# Nanobody edits against aspartate 1-decarboxylase

The target is aspartate 1-decarboxylase, the bacterial enzyme that makes β-alanine. The site combines an aspartate-rich helical edge, a second short helix with its adjoining loop, and an exposed hydrophobic strand.

Target: MYRTMMKSKIHRATVTQADLHYVGSLTIDADLMDSADLLPGERVDIVDIDNGARLSTYVIEGPRNSGVIGINGAAARLISPGDLVIVIAYAMVTDEDAAKLEPRVVFVDGENRVAGLGSDPAGVPAGSELRRGDVADG

Starting nanobody: EVQLVESGGGLVQPGGSLRLSCAASGYTISNSMMGWYRQAPGKGREFVAAIFSSGSTAYADSVKGRFTISRDNSKNTVYLQMNSLRAEDTAVYYCAAYPNGASPRNYWGQGTQVTVSS

A model of the two together, with the target as the first chain:
């Protein structure tokens, strides 16, 4: 049986540009794409933390080490420069591979540079005010 | 078969320096992101540094300014220069390779122990 599993996410990246006139896509610094195991053309979901919007699109390469997170096309109506987003990628894997899957959780700084890379989907950056969703208070 | 073999760990006094090496075989390091991680007793594995295929680098805040990741593509080897070492840097250090594509796992070395104590 195949399962759809989160294979990676880029957590709380800052949108750097938005352009209604480009073909609908998400431009990502190719170094970030490498850290999140993203190929050009790959489907991702975007969640906007500032307004709650969620949408799906595909990724295109931006300049390496640029920090670019560019919202292209109609999505620019929902997601604005300066917003914090989570970019989430999924993979269809067998039950056997799902047990072995080591997802990539990418944490970035305010310039969208990699500041941490873990494998715990519930993990938070060191020193963060974010709370883990898997820890019950009793 | 992909193998990553770390070396260069040891015992060092606070303020000292060590240079770790990660020799790769069965894998071309220049085409992917490579990284260093560490794990202290009783703690989870912690990101230390990465070097991208472009040559750009990234560091955890706790090591910025003290550690430098680099590579020598001709030797298929990644390095971690560790300066101004502190007791909290004591850990097993692991080299990691992050292949592009459908692999469900990354590649990890066996680890090399770094101990900072007086």
């Amino acid at each position: 049986m195949y399962r759809t599993m989160m294979k990676s996410k880029i957590h709380r990246a800052t949108v750097t540009q938005a352009d209604l006139h480009y073909v609908g896509s998400l431009t990502i610094d190719a170094d970030l794409m490498d850290s999140a195991d993203l190929l050009p053309g790959e489907r991702v979901d975007i969640v906007d933390i500032d307004n709650g919007a969620r949408l799906s699109t595909y990724v295109i390469e931006g300049p390496r080490n640029s920090g670019v997170i560019g919202i292209n096309g109609a999505a620019a109506r929902l997601i604005s420069p300066g917003d914090l987003v989570i970019v989430i990628a999924y993979a269809m894997v067998t039950d056997e591979d799902a047990a072995k899957l080591e997802p990539r959780v990418v944490f970035v700084d305010g310039e969208n540079r990699v500041a941490g890379l873990g494998s715990d989907p519930a993990g938070v950056p060191a020193g963060s005010e974010l709370r883990r969703g898997d820890v019950a208070d009793g | 078969e992909v193998q990553l073999v770390e070396s260069g760990g040891g015992l060092v006094q606070p303020g000292g320096s060590l240079r770790l090496s990660c020799a790769a075989s069965g894998y071309t390091i220049s085409n992917s992101m490579m990284g260093w991680y560490r794990q202290a007793p009783g703690k989870g594995r912690e990101f230390v540094a990465a070097i991208f295929s472009s040559g750009s680098t990234a560091y955890a805040d706790s090591v910025k300014g003290r550690f430098t990741i680099s590579r020598d593509n001709s030797k298929n080897t990644v390095y971690l220069q560790m300066n101004s070492l502190r007791a909290e840097d004591t850990a097993v250090y692991y080299c990691a390779a992050y292949p592009n594509g459908a692999s469900p796992r990354n590649y990890w070395g066996q680890g090399t122990q770094v101990t900072v104590s007086s």

All structures and changes in binding here are computed, not measured. Numbering is sequential along each chain rather than following an antibody scheme. Edited residues are always the binder's, and their contact partners the target's. Each design is made from, and compared with, the best so far: the incumbent.

## CDR2 and CDR3 across the site

We begin with Phe52 to Tyr and Pro104 to Asn. Phe52, in CDR2, rests on target Asp31 and Val114; Pro104, in CDR3, touches Leu101 and shares a backbone hydrogen bond with Glu102. Put simply, the edits are predicted to loosen binding. The Val114 contact and that bond disappear, as does binder Trp108's bond to Glu102. Either loss of hydrophobic character could be responsible.

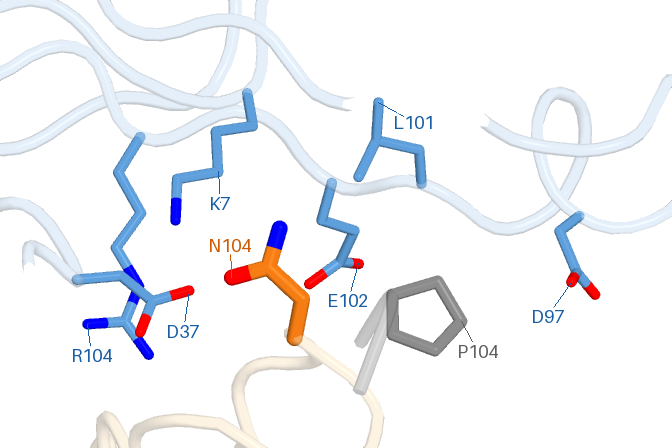
Pro104 to Asn near target Leu101 and Glu102, with the old side chain gray, the new orange and target residues blue. Only one of the repeated predictions is pictured each time, with dashes for its possible hydrogen bonds; a bond that most other predictions lack is treated as absent in the text.

Next come Phe52 to Ser and Ser53 to Ala, the latter only grazing target Asp34 and Arg64. When binding is modelled, the pair hurts it badly. No reliable pose emerges; removing the large ring is the likelier cause.

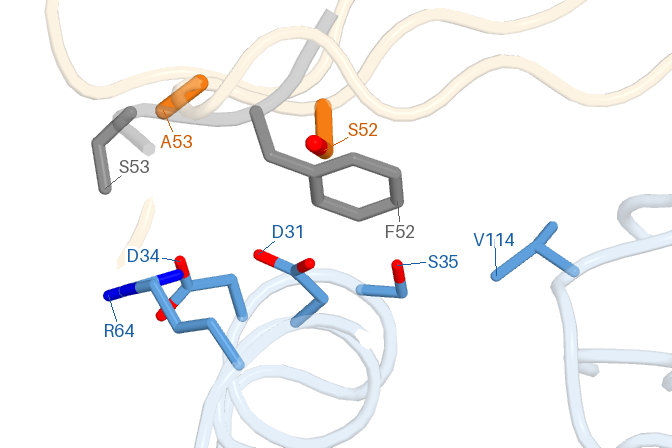
Phe52 to Ser and Ser53 to Ala near target Asp31, Asp34 and Val114.

Pro99 to Glu and Gly101 to Leu alter CDR3 residues whose backbones hydrogen-bond to target Arg104 and Asp37, respectively. These substitutions sharply reduce predicted affinity. The model cannot place the binder with confidence, perhaps because the loop needs proline's rigidity or has no room for leucine.

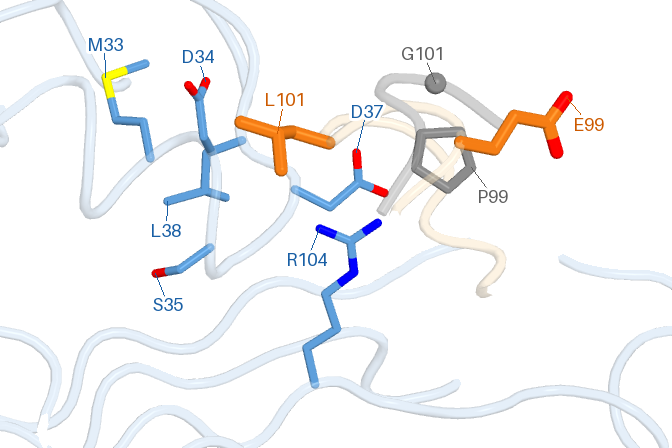
Gly101 to Leu and Pro99 to Glu, laid onto the earlier pose near target Asp37 and Arg104.

## The helical edge and its neighbours

Met33 to Leu changes a CDR1 residue touching target Ser35 and Leu117, while Asn100 to Lys changes a CDR3 residue just brushing Asp34 and Asp37. This form is predicted to outperform the incumbent, and replaces it. Leu33 keeps only Ser35, but the binder's Lys100 forms a salt bridge with Asp34, hydrogen-bonds to the Leu38 backbone and lies against Leu39. A long cation plausibly suits this acidic edge, though the edits are not separated.

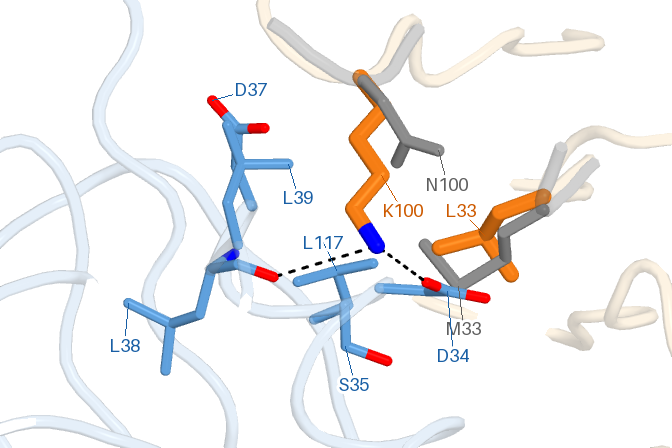
Asn100 to Lys and Met33 to Leu near target Asp34, Ser35 and Leu39.

Leu33 to Gly removes the side chain touching target Ser35, and Tyr98 to Arg replaces a ring against Arg104 and Leu117. In short, modelled binding becomes far weaker. There is no dependable pose, but a cavity at 33 and a positive charge facing target Arg104 are both plausible liabilities.

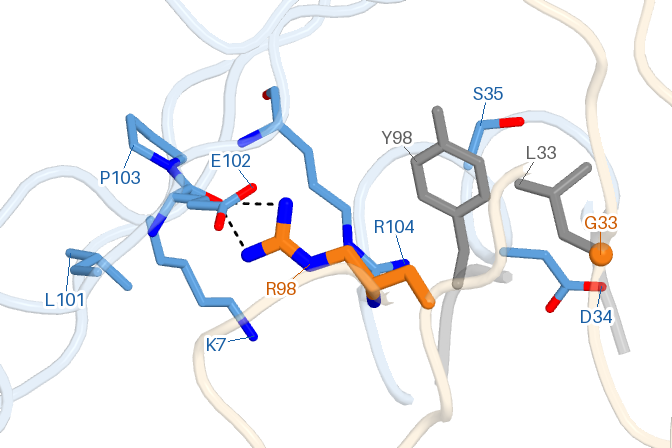
Tyr98 to Arg and Leu33 to Gly near target Arg104 and Ser35.

Tyr59 to Ile alters a residue skimming target Val114 and Ala115, and Pro104 to Tyr revisits the contact with Leu101 and Glu102. Evaluated together, they neither help nor hurt predicted binding, so the incumbent stays. Ile59 has no stable partner. Tyr104 additionally reaches target Val93, Asp97 and Lys100, hydrogen-bonding to Asp97. There is evidently room here, but the contacts do not explain why nothing is gained.

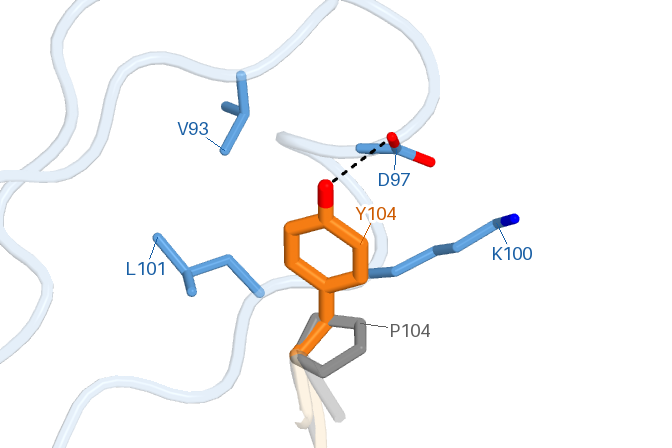
Pro104 to Tyr among target Val93, Asp97, Lys100 and Leu101.

## CDR2 around Asp31

Ser54 to Gln and Ser56 to Lys replace serines that, respectively, hydrogen-bond to target Asp31 and touch Asn65. The substitutions greatly reduce computed affinity. Gln54 keeps its bond and Lys56 gains a salt bridge with Asp31, but the lysine also approaches target Arg113, and CDR3 loses contacts. Repulsion may outweigh the new ion pair.

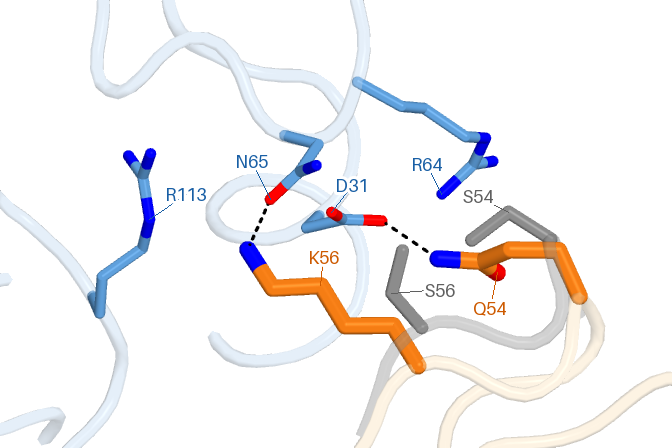
Ser56 to Lys and Ser54 to Gln near target Asp31, Asn65 and Arg113.

The same serines, beside target Asp31 and Asn65, now take Ser54 to Trp and Ser56 to Asn. This form is expected to bind less well than the incumbent. Trp54 leans on target Arg64 and Asn56 bonds to Asp31, while binder Lys100 loses Leu38 and Leu39. Added bulk in CDR2 may shift the whole interface.

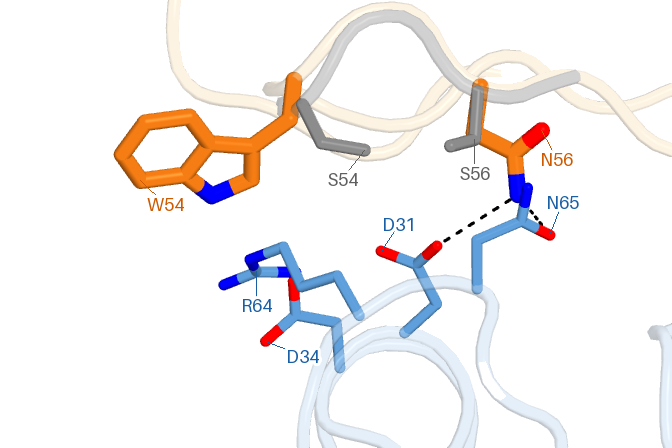
Ser56 to Asn and Ser54 to Trp near target Asp31, Arg64 and Asn65.

Ser54 to Gln, at the Asp31 hydrogen bond, is now paired with Tyr98 to Leu, against target Arg104 and Leu117. Simply put, the binder is predicted to hold more tightly, and both edits enter the incumbent. Gln54 trades Asp31 for contact with target Arg64; Leu98 retains Leu117 and bonds to Arg104 through its backbone. Leucine may fit more easily than the ring. Gln54's presence here also suggests that Lys56 caused the earlier drop.

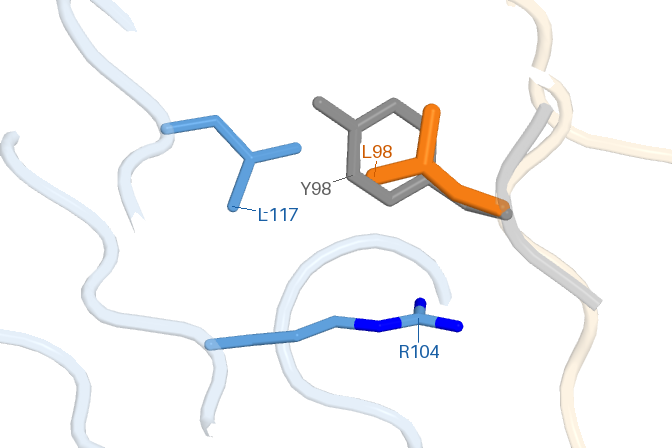
Tyr98 to Leu beside target Arg104 and Leu117.

## Between the acidic helix and the hydrophobic strand

Phe52 to Gln removes the ring from target Asp31 and Val114, and Asn106 to Ile alters a residue backbone-bonded to Glu102. In the calculation, this pair hurts binding. Ile106 keeps its bond. Gln52 hydrogen-bonds to Ser35 and the Asp31 backbone but leaves Val114, suggesting that polar bonds are a poor exchange for hydrophobic contact.

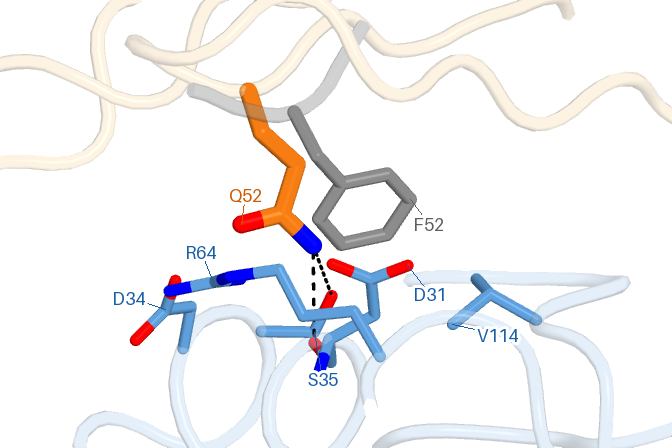
Phe52 to Gln near target Asp31, Ser35 and Val114.

Binder Lys100 to Arg changes the salt bridge to target Asp34, while Arg105 to Ser shortens a residue touching Glu102. The substitutions are about neutral for predicted affinity and are not kept. Ser105 still touches Glu102. Arg100 pairs with both Asp34 and Glu61, but nears target Arg64, which may cancel the benefit.

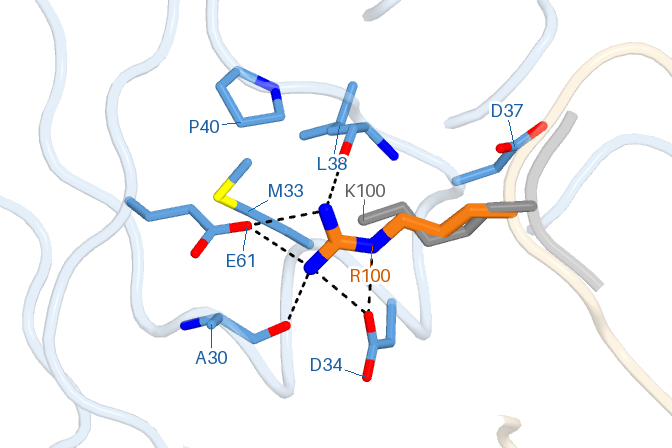
Lys100 to Arg near target Ala30, Asp34 and Glu61.

Leu33 to Asn alters a residue now only glancing off the target around Ser35, and Ser56 to Asn one that bonds to Asp31 and touches Asn65. This form trails the incumbent in predicted binding. Asn56 bonds to both Asp31 and Asp34, yet binder Phe52 slips off Asp31 and Val114. The extra bond may come at the cost of the ring's seating.

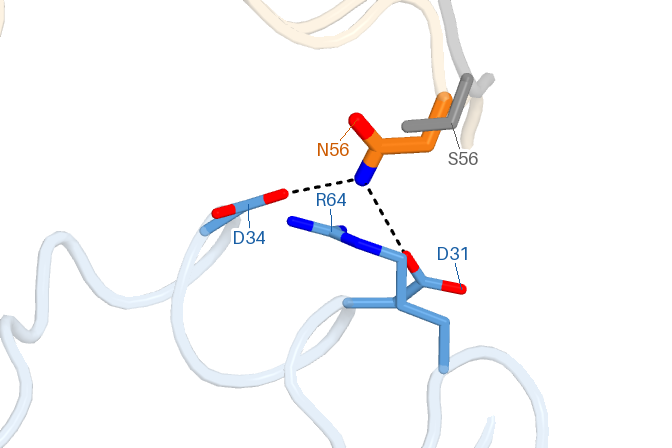
Ser56 to Asn near target Asp31 and Asp34, with the old binder laid onto the new pose.

Phe52 to Leu acts at target Asp31 and Val114, and binder Lys100 to Tyr at Asp34 and the Asp37–Leu39 loop. Put plainly, the modelled grip loosens. Leu52 touches aspartates but misses Val114, and Tyr100 merely rests on Asp34 without a salt bridge. Either loss could account for the result.

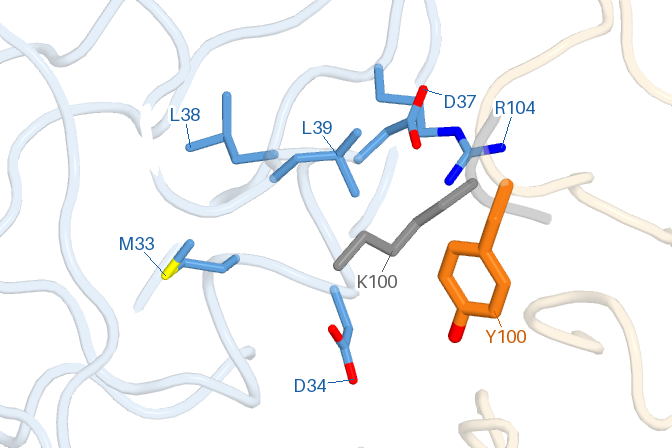
Lys100 to Tyr near target Asp34, Asp37 and Leu39.

Leu33 to Ile, lightly touching target Ser35, accompanies Phe52 to Ser, at Asp31 and Val114. Evaluation predicts that these edits hurt binding. Ile33 settles against Ser35, but Ser52 makes no lasting contact, probably being too short to reach the strand.

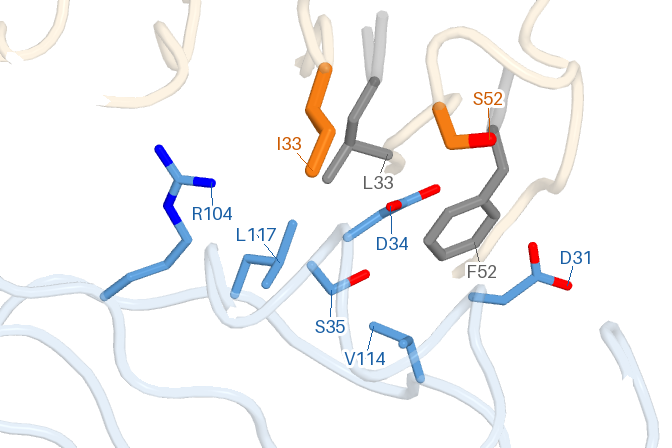
Leu33 to Ile and Phe52 to Ser near target Ser35 and Val114.

Ser53 to Asp changes a marginal neighbour of target Asp34 and Arg64, and Leu98 to Ile the residue against Leu117 and Arg104. The substitutions cut predicted affinity steeply. Asp53 brings negative charge close to Asp34, Ile98 loses Leu117, and binder Phe52 leaves Val114. Repulsion and poorer packing may both contribute.

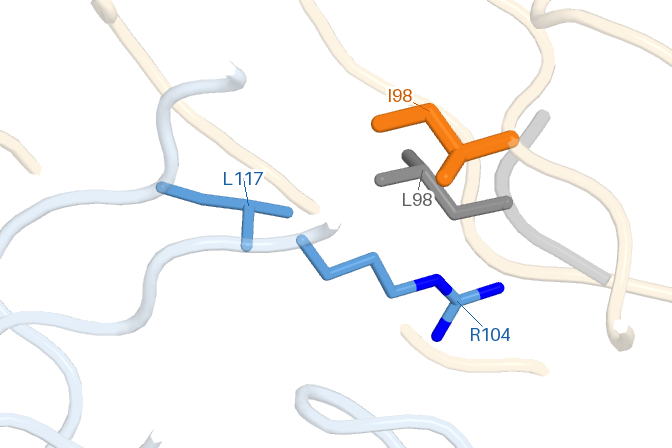
Leu98 to Ile beside target Arg104 and Leu117.

## The CDR3 tip and the flanking contacts

Gly101 to Ala alters the residue backbone-bonded to target Asp37, and Pro104 to Leu the one against Leu101 and Glu102. This form is computed to bind better than the incumbent and takes its place. Both positions keep their backbone bonds. Ala101 adds contact with Leu39, and Leu104 with target Asp97 and Lys100. A methyl group may fit at 101 where leucine could not, though either edit could supply the gain.

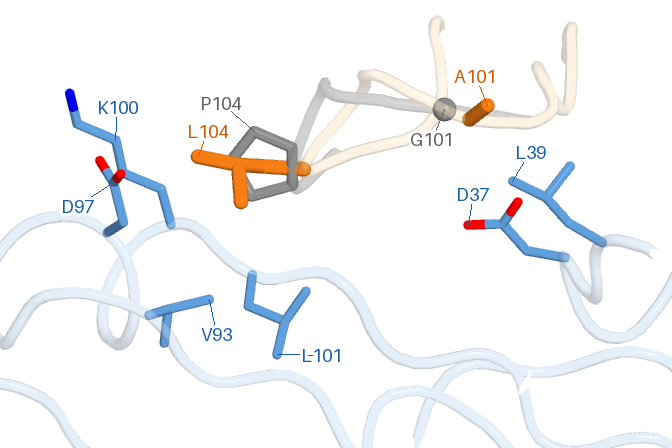
Pro104 to Leu and Gly101 to Ala near target Leu39, Asp97, Lys100 and Leu101.

Phe52 to Ile, at target Asp31 and Val114, comes with Arg105 to Asp, at target Lys100 and Glu102. Quite simply, the binder is expected to stick far less tightly. Ile52 misses Val114 and Asp105 finds no consistent partner. Since serine was tolerated at 105, the trouble there may be negative charge near Glu102.

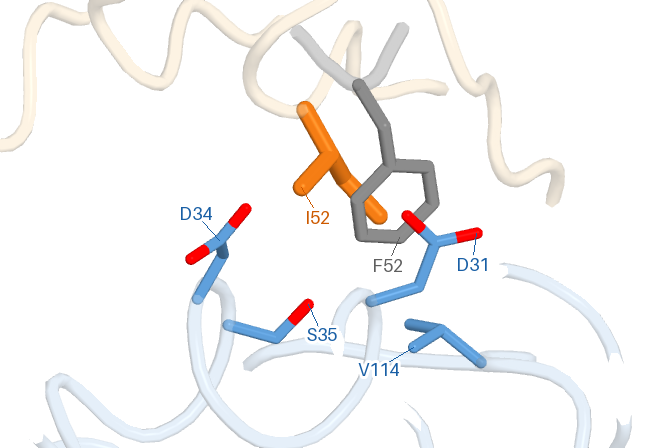
Phe52 to Ile near target Asp31, Asp34 and Val114.

Phe52 to Thr, again at target Asp31 and Val114, is combined with Ser56 to Lys, at Asp31 and Asn65. Assessed together, they hurt predicted binding. Thr52 scarcely reaches Ser35, Lys56 again approaches target Arg113, and binder Lys64 loses its salt bridge to Asp109. Lost packing and repulsion probably compound each other.

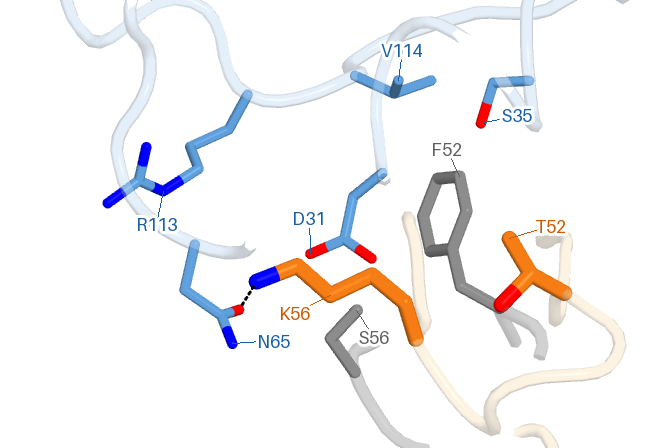
Ser56 to Lys and Phe52 to Thr near target Asp31, Arg113 and Val114.

## What this target wants

The best design carries Met33 to Leu, Ser54 to Gln, Tyr98 to Leu, Asn100 to Lys, Gly101 to Ala and Pro104 to Leu. It is predicted to bind far better than the start, with a confidently modelled interface.

Final nanobody: EVQLVESGGGLVQPGGSLRLSCAASGYTISNSLMGWYRQAPGKGREFVAAIFSQGSTAYADSVKGRFTISRDNSKNTVYLQMNSLRAEDTAVYYCAALPKAASLRNYWGQGTQVTVSS

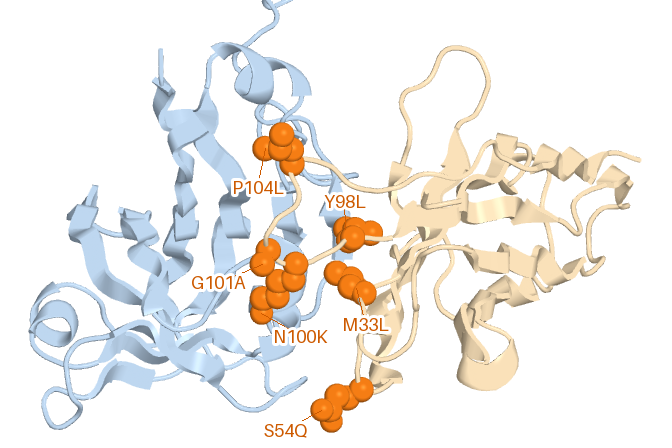
The final complex, with the target pale blue, the binder pale orange and side chains that differ from the start as orange spheres.

Because edits came in pairs, individual preferences are inferences. The predictions favor hydrophobic cover for the target's Val114–Leu117 stretch, supplied by binder Tyr37, Phe47, Phe52, Ala58 and Leu98. Every design replacing Phe52 fares worse. They also favor Lys or Arg at binder position 100 facing target Asp34, a small residue at 101, and Leu at 104 against target Leu101, with CDR3's backbone bonds to Asp37, Glu102 and Arg104 intact. Leucine is accommodated at binder position 33 and glutamine at 54, while 56 appears best left as serine.

The predictions argue against acidic side chains at binder positions 53 and 105, near target carboxylates, and basic ones at 56 and 98, near target arginines. They also discourage new hydrogen bonds that come at the expense of the hydrophobic contacts.